The target is methylated-DNA--protein-cysteine methyltransferase from Enterococcus, a protein that repairs alkylated DNA. The site is a stretch of beta strands with a neighboring helix and loops, where hydrophobic side chains lie among threonines and acidic residues.

The target sequence is: MKRLYTTTATIGEEEYIFAATDKGLAYFDLVANNEDLAKFFKGYDVFVDDQKVAMYVQPLKDYFTQTGTTFSFPVDLIGTDFQKQVWQELHKIPYGTTITYSALAEKIGRPTAVRAVANAVGRNPLLIVVPCHRVLGKDGSLTGFRGGLLLKRRLLAIEGHTYS

The starting design, an 83-residue helical minibinder, is: HHPSREEQERNLPRFKRIMVKHLGPLEKLFEDNPEGLAEYRRLMKKYMGKLDEALERGELSEEKGQQIFKEALAAILRVRLHQ

The two are predicted to dock like this:
Amino acid sequence: MKRLYTTTATIGEEEYIFAATDKGLAYFDLVANNEDLAKFFKGYDVFVDDQKVAMYVQPLKDYFTQTGTTFSFPVDLIGTDFQKQVWQELHKIPYGTTITYSALAEKIGRPTAVRAVANAVGRNPLLIVVPCHRVLGKDGSLTGFRGGLLLKRRLLAIEGHTYS
Amino acid sequence: HHPSREEQERNLPRFKRIMVKHLGPLEKLFEDNPEGLAEYRRLMKKYMGKLDEALERGELSEEKGQQIFKEALAAILRVRLHQ
């Protein structure tokens, strides 16, 4: 049986779950995203292990308090080959910058697959660490975000952007 | 690690609300799995009871409440959905 080591933390007014494998952080998201959480954890044996997961917690808290901007810890991207291709490209988007869904599709060599790319962006298991919040619609609009548009605006504001 | 009476009186309803808010919606994941639904409900009752027990023992700190929540979530996630 494959294993996930977990902890939770309150950050701001929300509960977040961290899940790691022996290779690195594999899941970070709101507990409230119940269906995504359940899908990801299916087929895993699940263990609370604060010590194994501790190295991921403080850097993500520091992000929210604006006392840290980058993450140096290992990640374990679990998904389809197409999803991982999208998430690996997302992972390269620097703090404080944004790109469009179309630009992302071009960067992965799939310029005609923008809807499929957007779907993969929405399935990102590593909120913030794989920075799906840095991807915007063509006109700079906030299109969608599984944590809600208020969270997306907050993450962008942390990074120096202002949206109304 | 020995919380004040006032802290514990705040923590009991607070952690019960956190459990309902974040773990309650997980019930829907078992709607087609009677055995899984029964186990989910047993676990919710068990971990709600652990909050009451912690209060009775004078142990319901913030840290204890968070630990009970983490363990409840992990236990529910281990319930295998019948396919």
């Amino acid at each position: 049986m494959k294993r996930l080591y977990t902890t939770t933390a309150t950050i701001g007014e929300e509960e977040y779950i961290f899940a790691a494998t022996d290779k690195g952080l594999a899941y970070f998201d709101l507990v409230a995203n119940n269906e995504d959480l359940a899908k990801f954890f299916k087929g895993y044996d699940v263990f609370v292990d604060d010590q194994k997961v501790a190295m991921y917690v403080q850097p993500l808290k520091d992000y929210f308090t604006q006392t840290g901007t980058t993450f140096s810890f290992p990640v374990d991207l679990i998904g389809t080959d197409f999803q991982k291709q999208v998430w690996q490209e997302l992972h390269k988007i620097p703090y404080g910058t944004t790109i469009t869904y179309s630009a992302l599709a071009e960067k992965i060599g799939r310029p005609t697959a923008v809807r499929a790319v957007a779907n993969a962006v929405g399935r990102n298991p590593l909120l913030i660490v794989v920075p799906c919040h840095r991807v915007l619609g063509k006109d700079g609009s906030l299109t969608g975000f599984r944590g809600g548009l208020l969270l997306k605006r907050r993450l962008l504001a942390i990074e120096g952007h202002t949206y109304s | 690690h020995h919380p004040s009476r006032e802290e514990q009186e705040r923590n009991l309803p607070r952690f019960k609300r956190i459990m309902v808010k974040h773990l309650g919606p997980l019930e829907k994941l078992f709607e087609d799995n009677p055995e899984g639904l029964a186990e989910y409900r047993r676990l919710m009752k068990k971990y709600m009871g652990k909050l009451d027990e912690a209060l009775e023992r004078g142990e319901l700190s913030e840290e204890k409440g968070q630990q009970i929540f983490k363990e409840a979530l992990a236990a529910i996630l281990r319930v295998r959905l019948h396919q």

All structures and binding effects here are computed, not measured.

The binder meets the target with helices 1 and 3. The first design carries H22N in helix 1, and predicted affinity is much higher. Histidine and asparagine both rest against target E15 and V31, but N22 adds a backbone hydrogen bond to target N34. Binder I18 and F69 also gain contact with target E15, and binder K21 forms a salt bridge with target E14. The smaller side chain may let the helix settle closer. This becomes the running best.

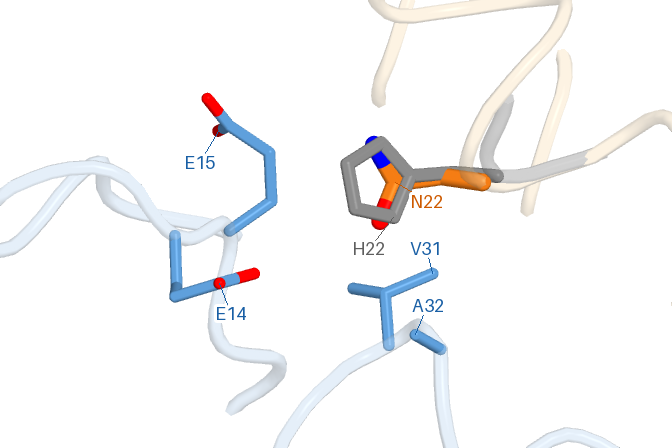
H22N beside target E14, E15, V31 and A32, with the old side chain gray, the new one orange and target residues blue. Each close-up shows one of several predicted models, with close polar atoms joined by dashes; the text counts only contacts that most of the models share.

K21H and K70H together are computed to be strongly unfavorable. In helix 1, H21 loses the salt bridge and only grazes target E14. In helix 3, H70 still lies against target T7, T8 and V48, but a hydrogen bond replaces the salt bridge to target D50. Histidine is mostly uncharged at neutral pH, so the lost charge pairs are a plausible cause, though their shares cannot be separated. Both lysines stay.

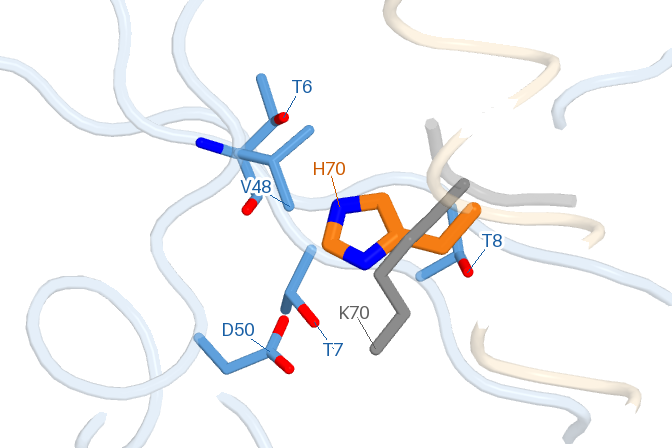
K70H with target T6, T7, T8, V48 and D50.

For F69L with R78H, both in helix 3, the predicted effect is large and negative. F69 spans target T8, E15 and V31, whereas leucine reaches only E15. R78 lies against target V46 and hydrogen bonds to its backbone, while histidine finds no lasting partner. The whole binder shifts, making new contacts around target G12 and E13, perhaps because the shorter side chains no longer hold helix 3 in place. Neither mutation is kept.

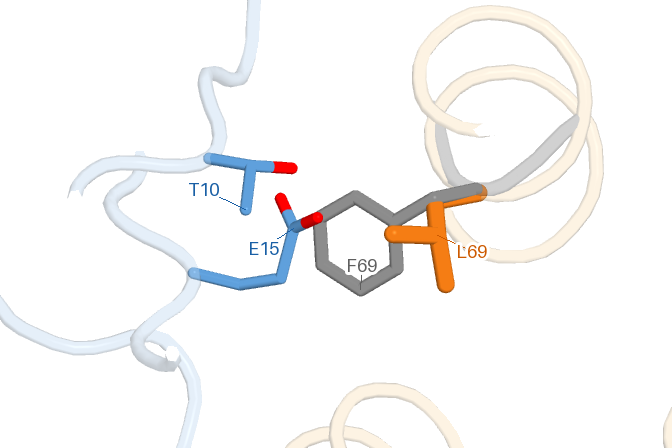
F69L near target T10 and E15, with the old binder laid onto the new pose.

Pairing L26Y with L29N in helix 1 gives higher predicted affinity. Y26 keeps the leucine's contact with target N34 and adds a hydrogen bond to the backbone of target V31. L29 only brushes the target, but N29 hydrogen bonds to both the side chain and backbone of target N34. This loop seems to suit partners that can satisfy its exposed polar groups, which leucine cannot do. Both mutations join the running best.

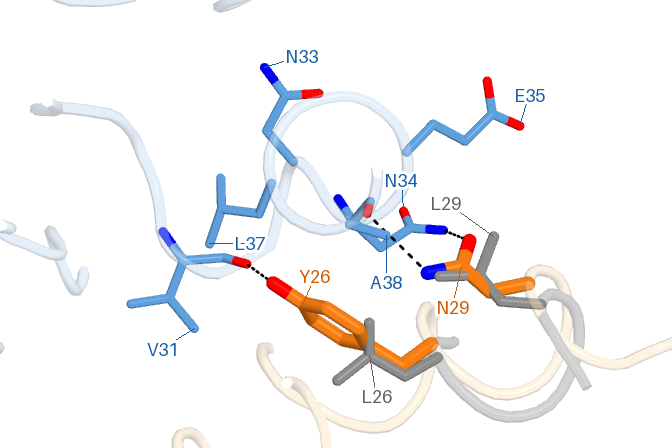
L26Y and L29N with target V31, N33, N34, E35, L37 and A38.

The combination of H2L, Q66R and R80L is computed to be favorable. Binder position 2, in a loop, has no stable contact either way. In helix 3, R66 retains glutamine's hydrogen bond to target T10 and adds a salt bridge to target E15, while L80 settles against target A38, where arginine has no steady contact. The charge pair, the hydrophobic contact or both could contribute. All three mutations are carried forward.

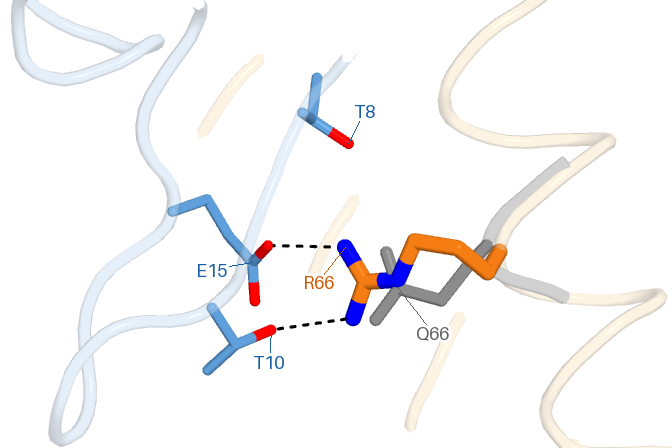
Q66R with target T8, T10 and E15.

With K70R and L81I, predicted affinity is about the same. R70 preserves the salt bridge to target D50 and adds hydrogen bonds to target T7 and T8. Near the end of helix 3, I81 still touches target F41, but trades target A38 and a backbone hydrogen bond with target G43 for target L37 and K42. Both swaps conserve the side chain's character, which may be why they are tolerated. The running best is unchanged.

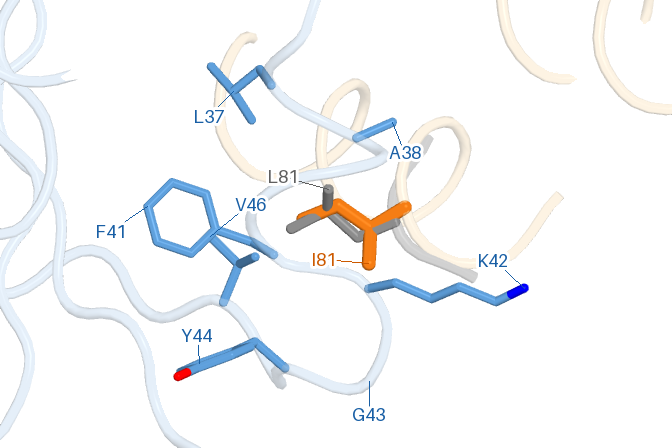
L81I among target L37, A38, F41, K42 and G43.

The predicted effect of Y26F plus K28R in helix 1 is neutral. Without the hydroxyl, F26 loses the hydrogen bond to target V31, but its ring stays against target N34 and L37. Binder position 28 exchanges a hydrogen bond to target N34 for a salt bridge with target E35. Either the hydroxyl matters little or the new charge pair offsets its loss. The pair is not adopted.

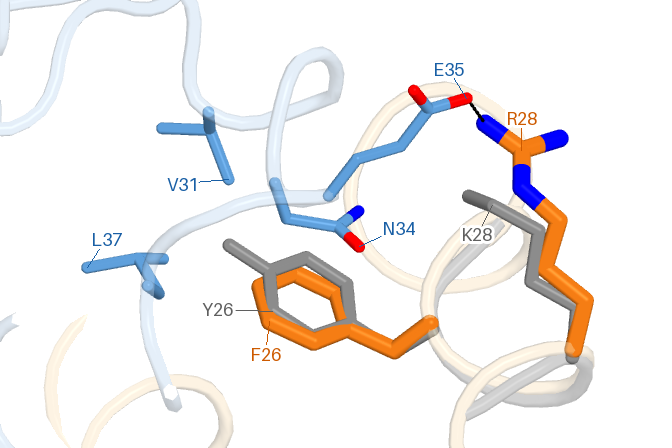
Y26F and K28R with target V31, N34, E35 and L37.

R78K with H82I leaves predicted affinity essentially level. K78 keeps arginine's contacts with target V46 and adds a salt bridge to target D45. At the binder's tip, I82 gives up the histidine's contacts with target G43, Y44 and D45. Those contacts may be dispensable, or the lysine may compensate. The running best keeps R78 and H82.

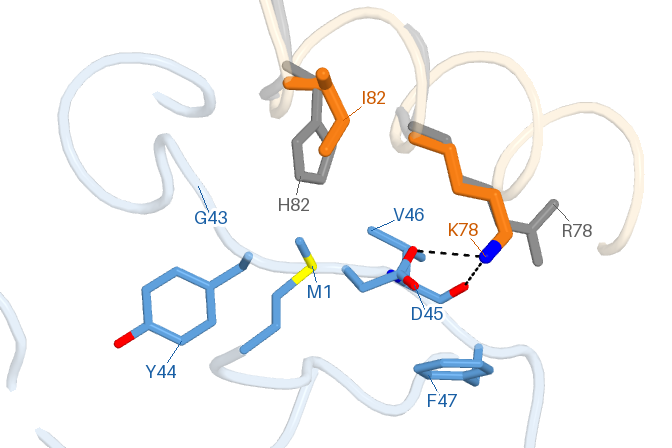
R78K and H82I with target G43, Y44, D45, V46 and F47.

Combining N22I and L80F lowers predicted affinity. I22 touches target V31 but no longer E15, and nearby, binder I18 and K21 lose their hold on target E15 and E14. F80 contacts target A38 just as leucine does. The losses cluster on helix 1, which fits a preference for a small polar residue at position 22, although a cost from the bulkier F80 cannot be excluded. Both are set aside.

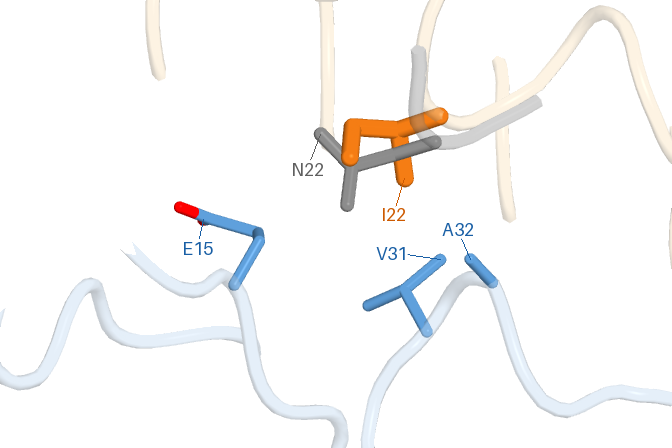
N22I with target E15, V31 and A32.

When K70N, E71R and L73S are made together in helix 3, predicted affinity is much lower. N70 loses everything the lysine has, including the salt bridge to target D50. L73 covers target I17 and V31, whereas serine hardly reaches V31. Position 71 goes from marginal contact with target V48 to none. Removing a charge pair and uncovering a hydrophobic patch probably explains the drop, and the running best stands.

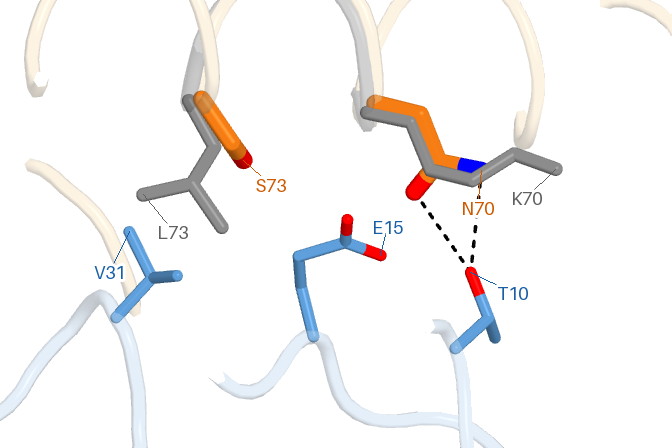
K70N and L73S near target T10, E15 and V31, with the old binder laid onto the new pose.

Y26V with L80K is computed to be unfavorable. Valine keeps none of the tyrosine's contacts with target V31, N34 and L37, and binder P25 and N29 lose their hydrogen bonds to target N34. K80 still reaches target A38. Given that the phenylalanine design holds level, a large ring at position 26 looks useful, though the charge at position 80 may also cost something. Neither is carried forward.

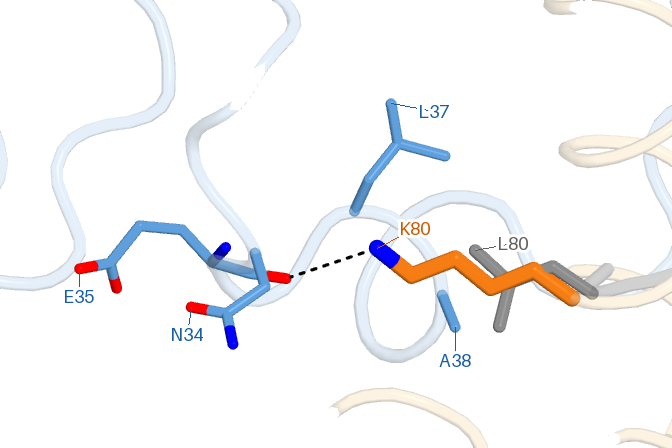
L80K with target N34, E35, L37 and A38.

For K64E and H82N in helix 3, the predicted effect is negligible. Position 64 makes no lasting target contact with either charge. N82 only skims target G43 and Y44, without the histidine's hydrogen bonds, again suggesting that these bonds add little. The running best stays as it is.

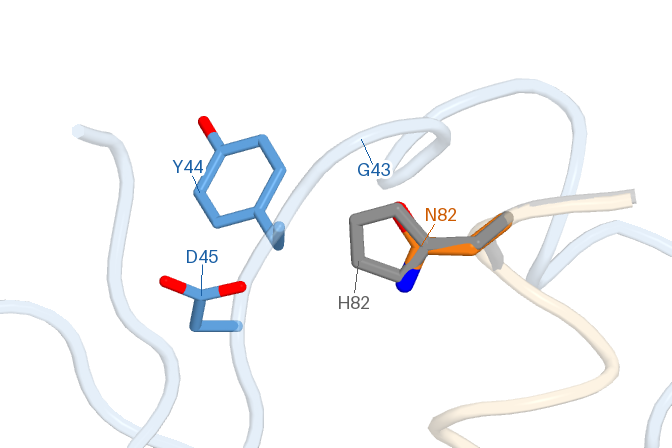
H82N with target G43, Y44 and D45.

L2H and G49D are computed to be neutral as a pair. Neither the loop position nor position 49 in helix 2 engages the target, before or after. Restoring histidine without apparent cost suggests that H2L contributes little to the earlier triple mutation. This design is not taken up.

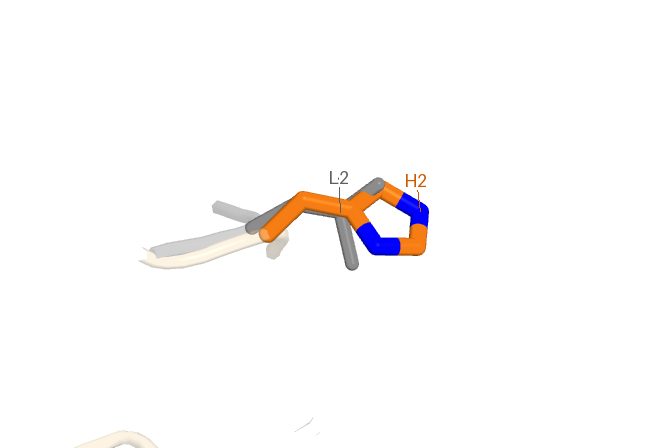
L2H, with no target residue close enough to be drawn.

The design with I18K, L81K and H82Y has lower predicted affinity. In helix 1, K18 stays against target E15 and adds a salt bridge to it. K81 pairs with target D45, but gives up the leucine's packing against target A38 and F41 and its backbone hydrogen bond with target G43. Y82 loses the histidine's contacts. New salt bridges apparently do not make up for the lost hydrophobic packing, and all three mutations are dropped.

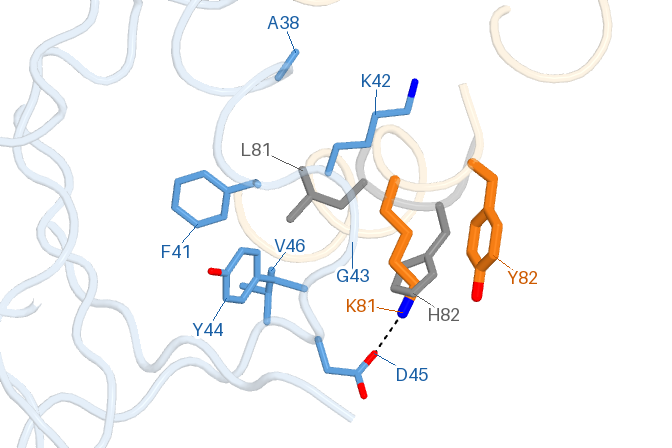
L81K and H82Y with target A38, F41, G43, Y44 and D45.

R66K alone makes no appreciable difference to predicted affinity. Lysine only just reaches target T10 and lacks arginine's salt bridge to target E15. That bridge therefore seems inessential, although a positive charge near this acidic patch could still help from a distance. R66 remains in the running best.

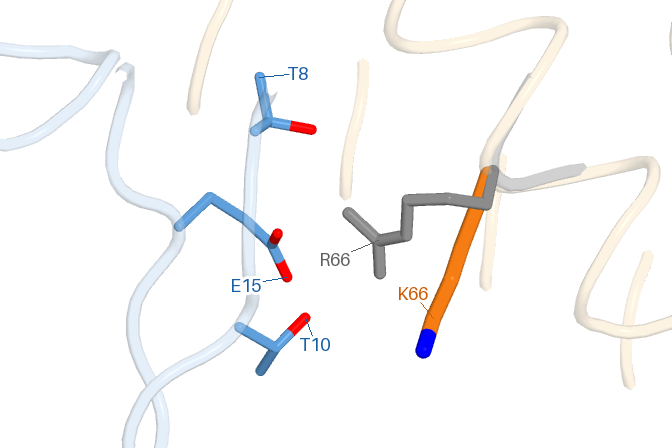
R66K with target T8, T10 and E15.

Together, K70R, L77V and R78K have a roughly neutral predicted effect. R70 again keeps the salt bridge to target D50 and hydrogen bonds to target T7 and T8. V77 retains contact with target V46 and adds target L37, while K78 rests on V46 without arginine's backbone hydrogen bond. Helix 3 appears to accept these swaps because charge and hydrophobicity are preserved. None is kept.

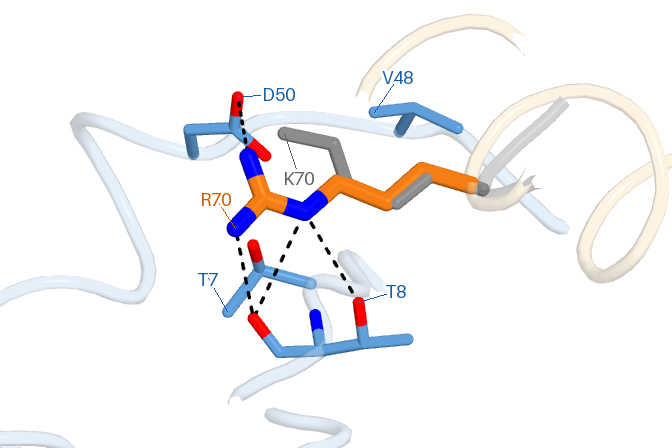
K70R with target T7, T8, V48 and D50.

With K21I, predicted affinity is again about unchanged, and the lysine stays. Isoleucine loses the salt bridge to target E14 and makes only glancing contact with target A32. Since this bridge can go at little cost, K70H becomes the likelier cause of the drop in the double histidine design, although that design has a different background.

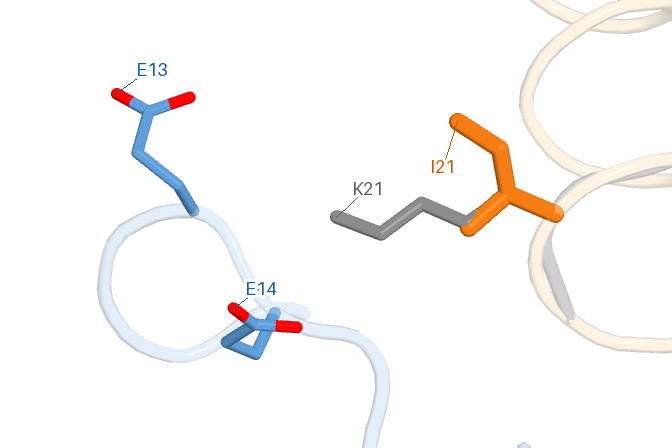
K21I with target E13 and E14.

The best design overall carries H2L, H22N, L26Y, L29N, Q66R and R80L. Its interface is modelled with confidence, and its predicted affinity is much higher than that of the starting design.

Its sequence is: HLPSREEQERNLPRFKRIMVKNLGPYEKNFEDNPEGLAEYRRLMKKYMGKLDEALERGELSEEKGRQIFKEALAAILRVLLHQ

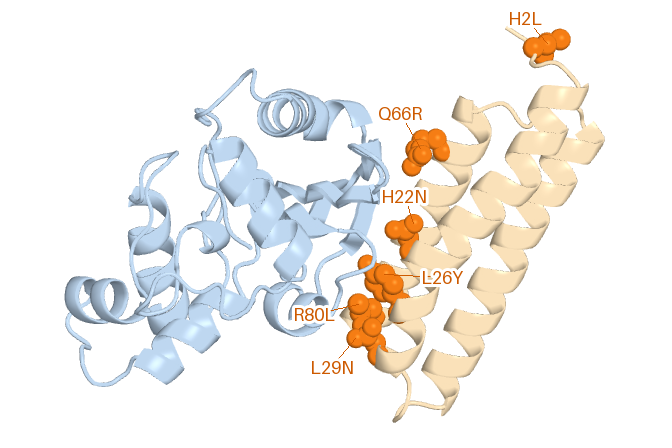
The final complex, with the target pale blue, the binder pale orange and side chains that differ from the start as orange spheres.

On binder helix 1, the predictions favor a small polar asparagine at 22 against target E15 and V31, and an aromatic ring at 26 together with asparagine at 29 along the target loop around N34. On helix 3, they favor phenylalanine at 69 and leucine at 73 over the patch around target V31, and lysine or arginine at 70 facing target D50. Further along, they favor a long basic residue at 78 and aliphatic residues at 77, 80 and 81, covering target A38, F41 and V46. Most of these preferences are inferred from mutations made in groups.

Binder positions 2, 21, 28, 49, 64, 66 and 82 look more forgiving. The predictions argue against histidine or isoleucine at 22, shrinking the rings at 26 and 69, removing the positive charge at 70 or 78, and putting polar or charged residues at 73, 80 or 81, even where that offers a new salt bridge.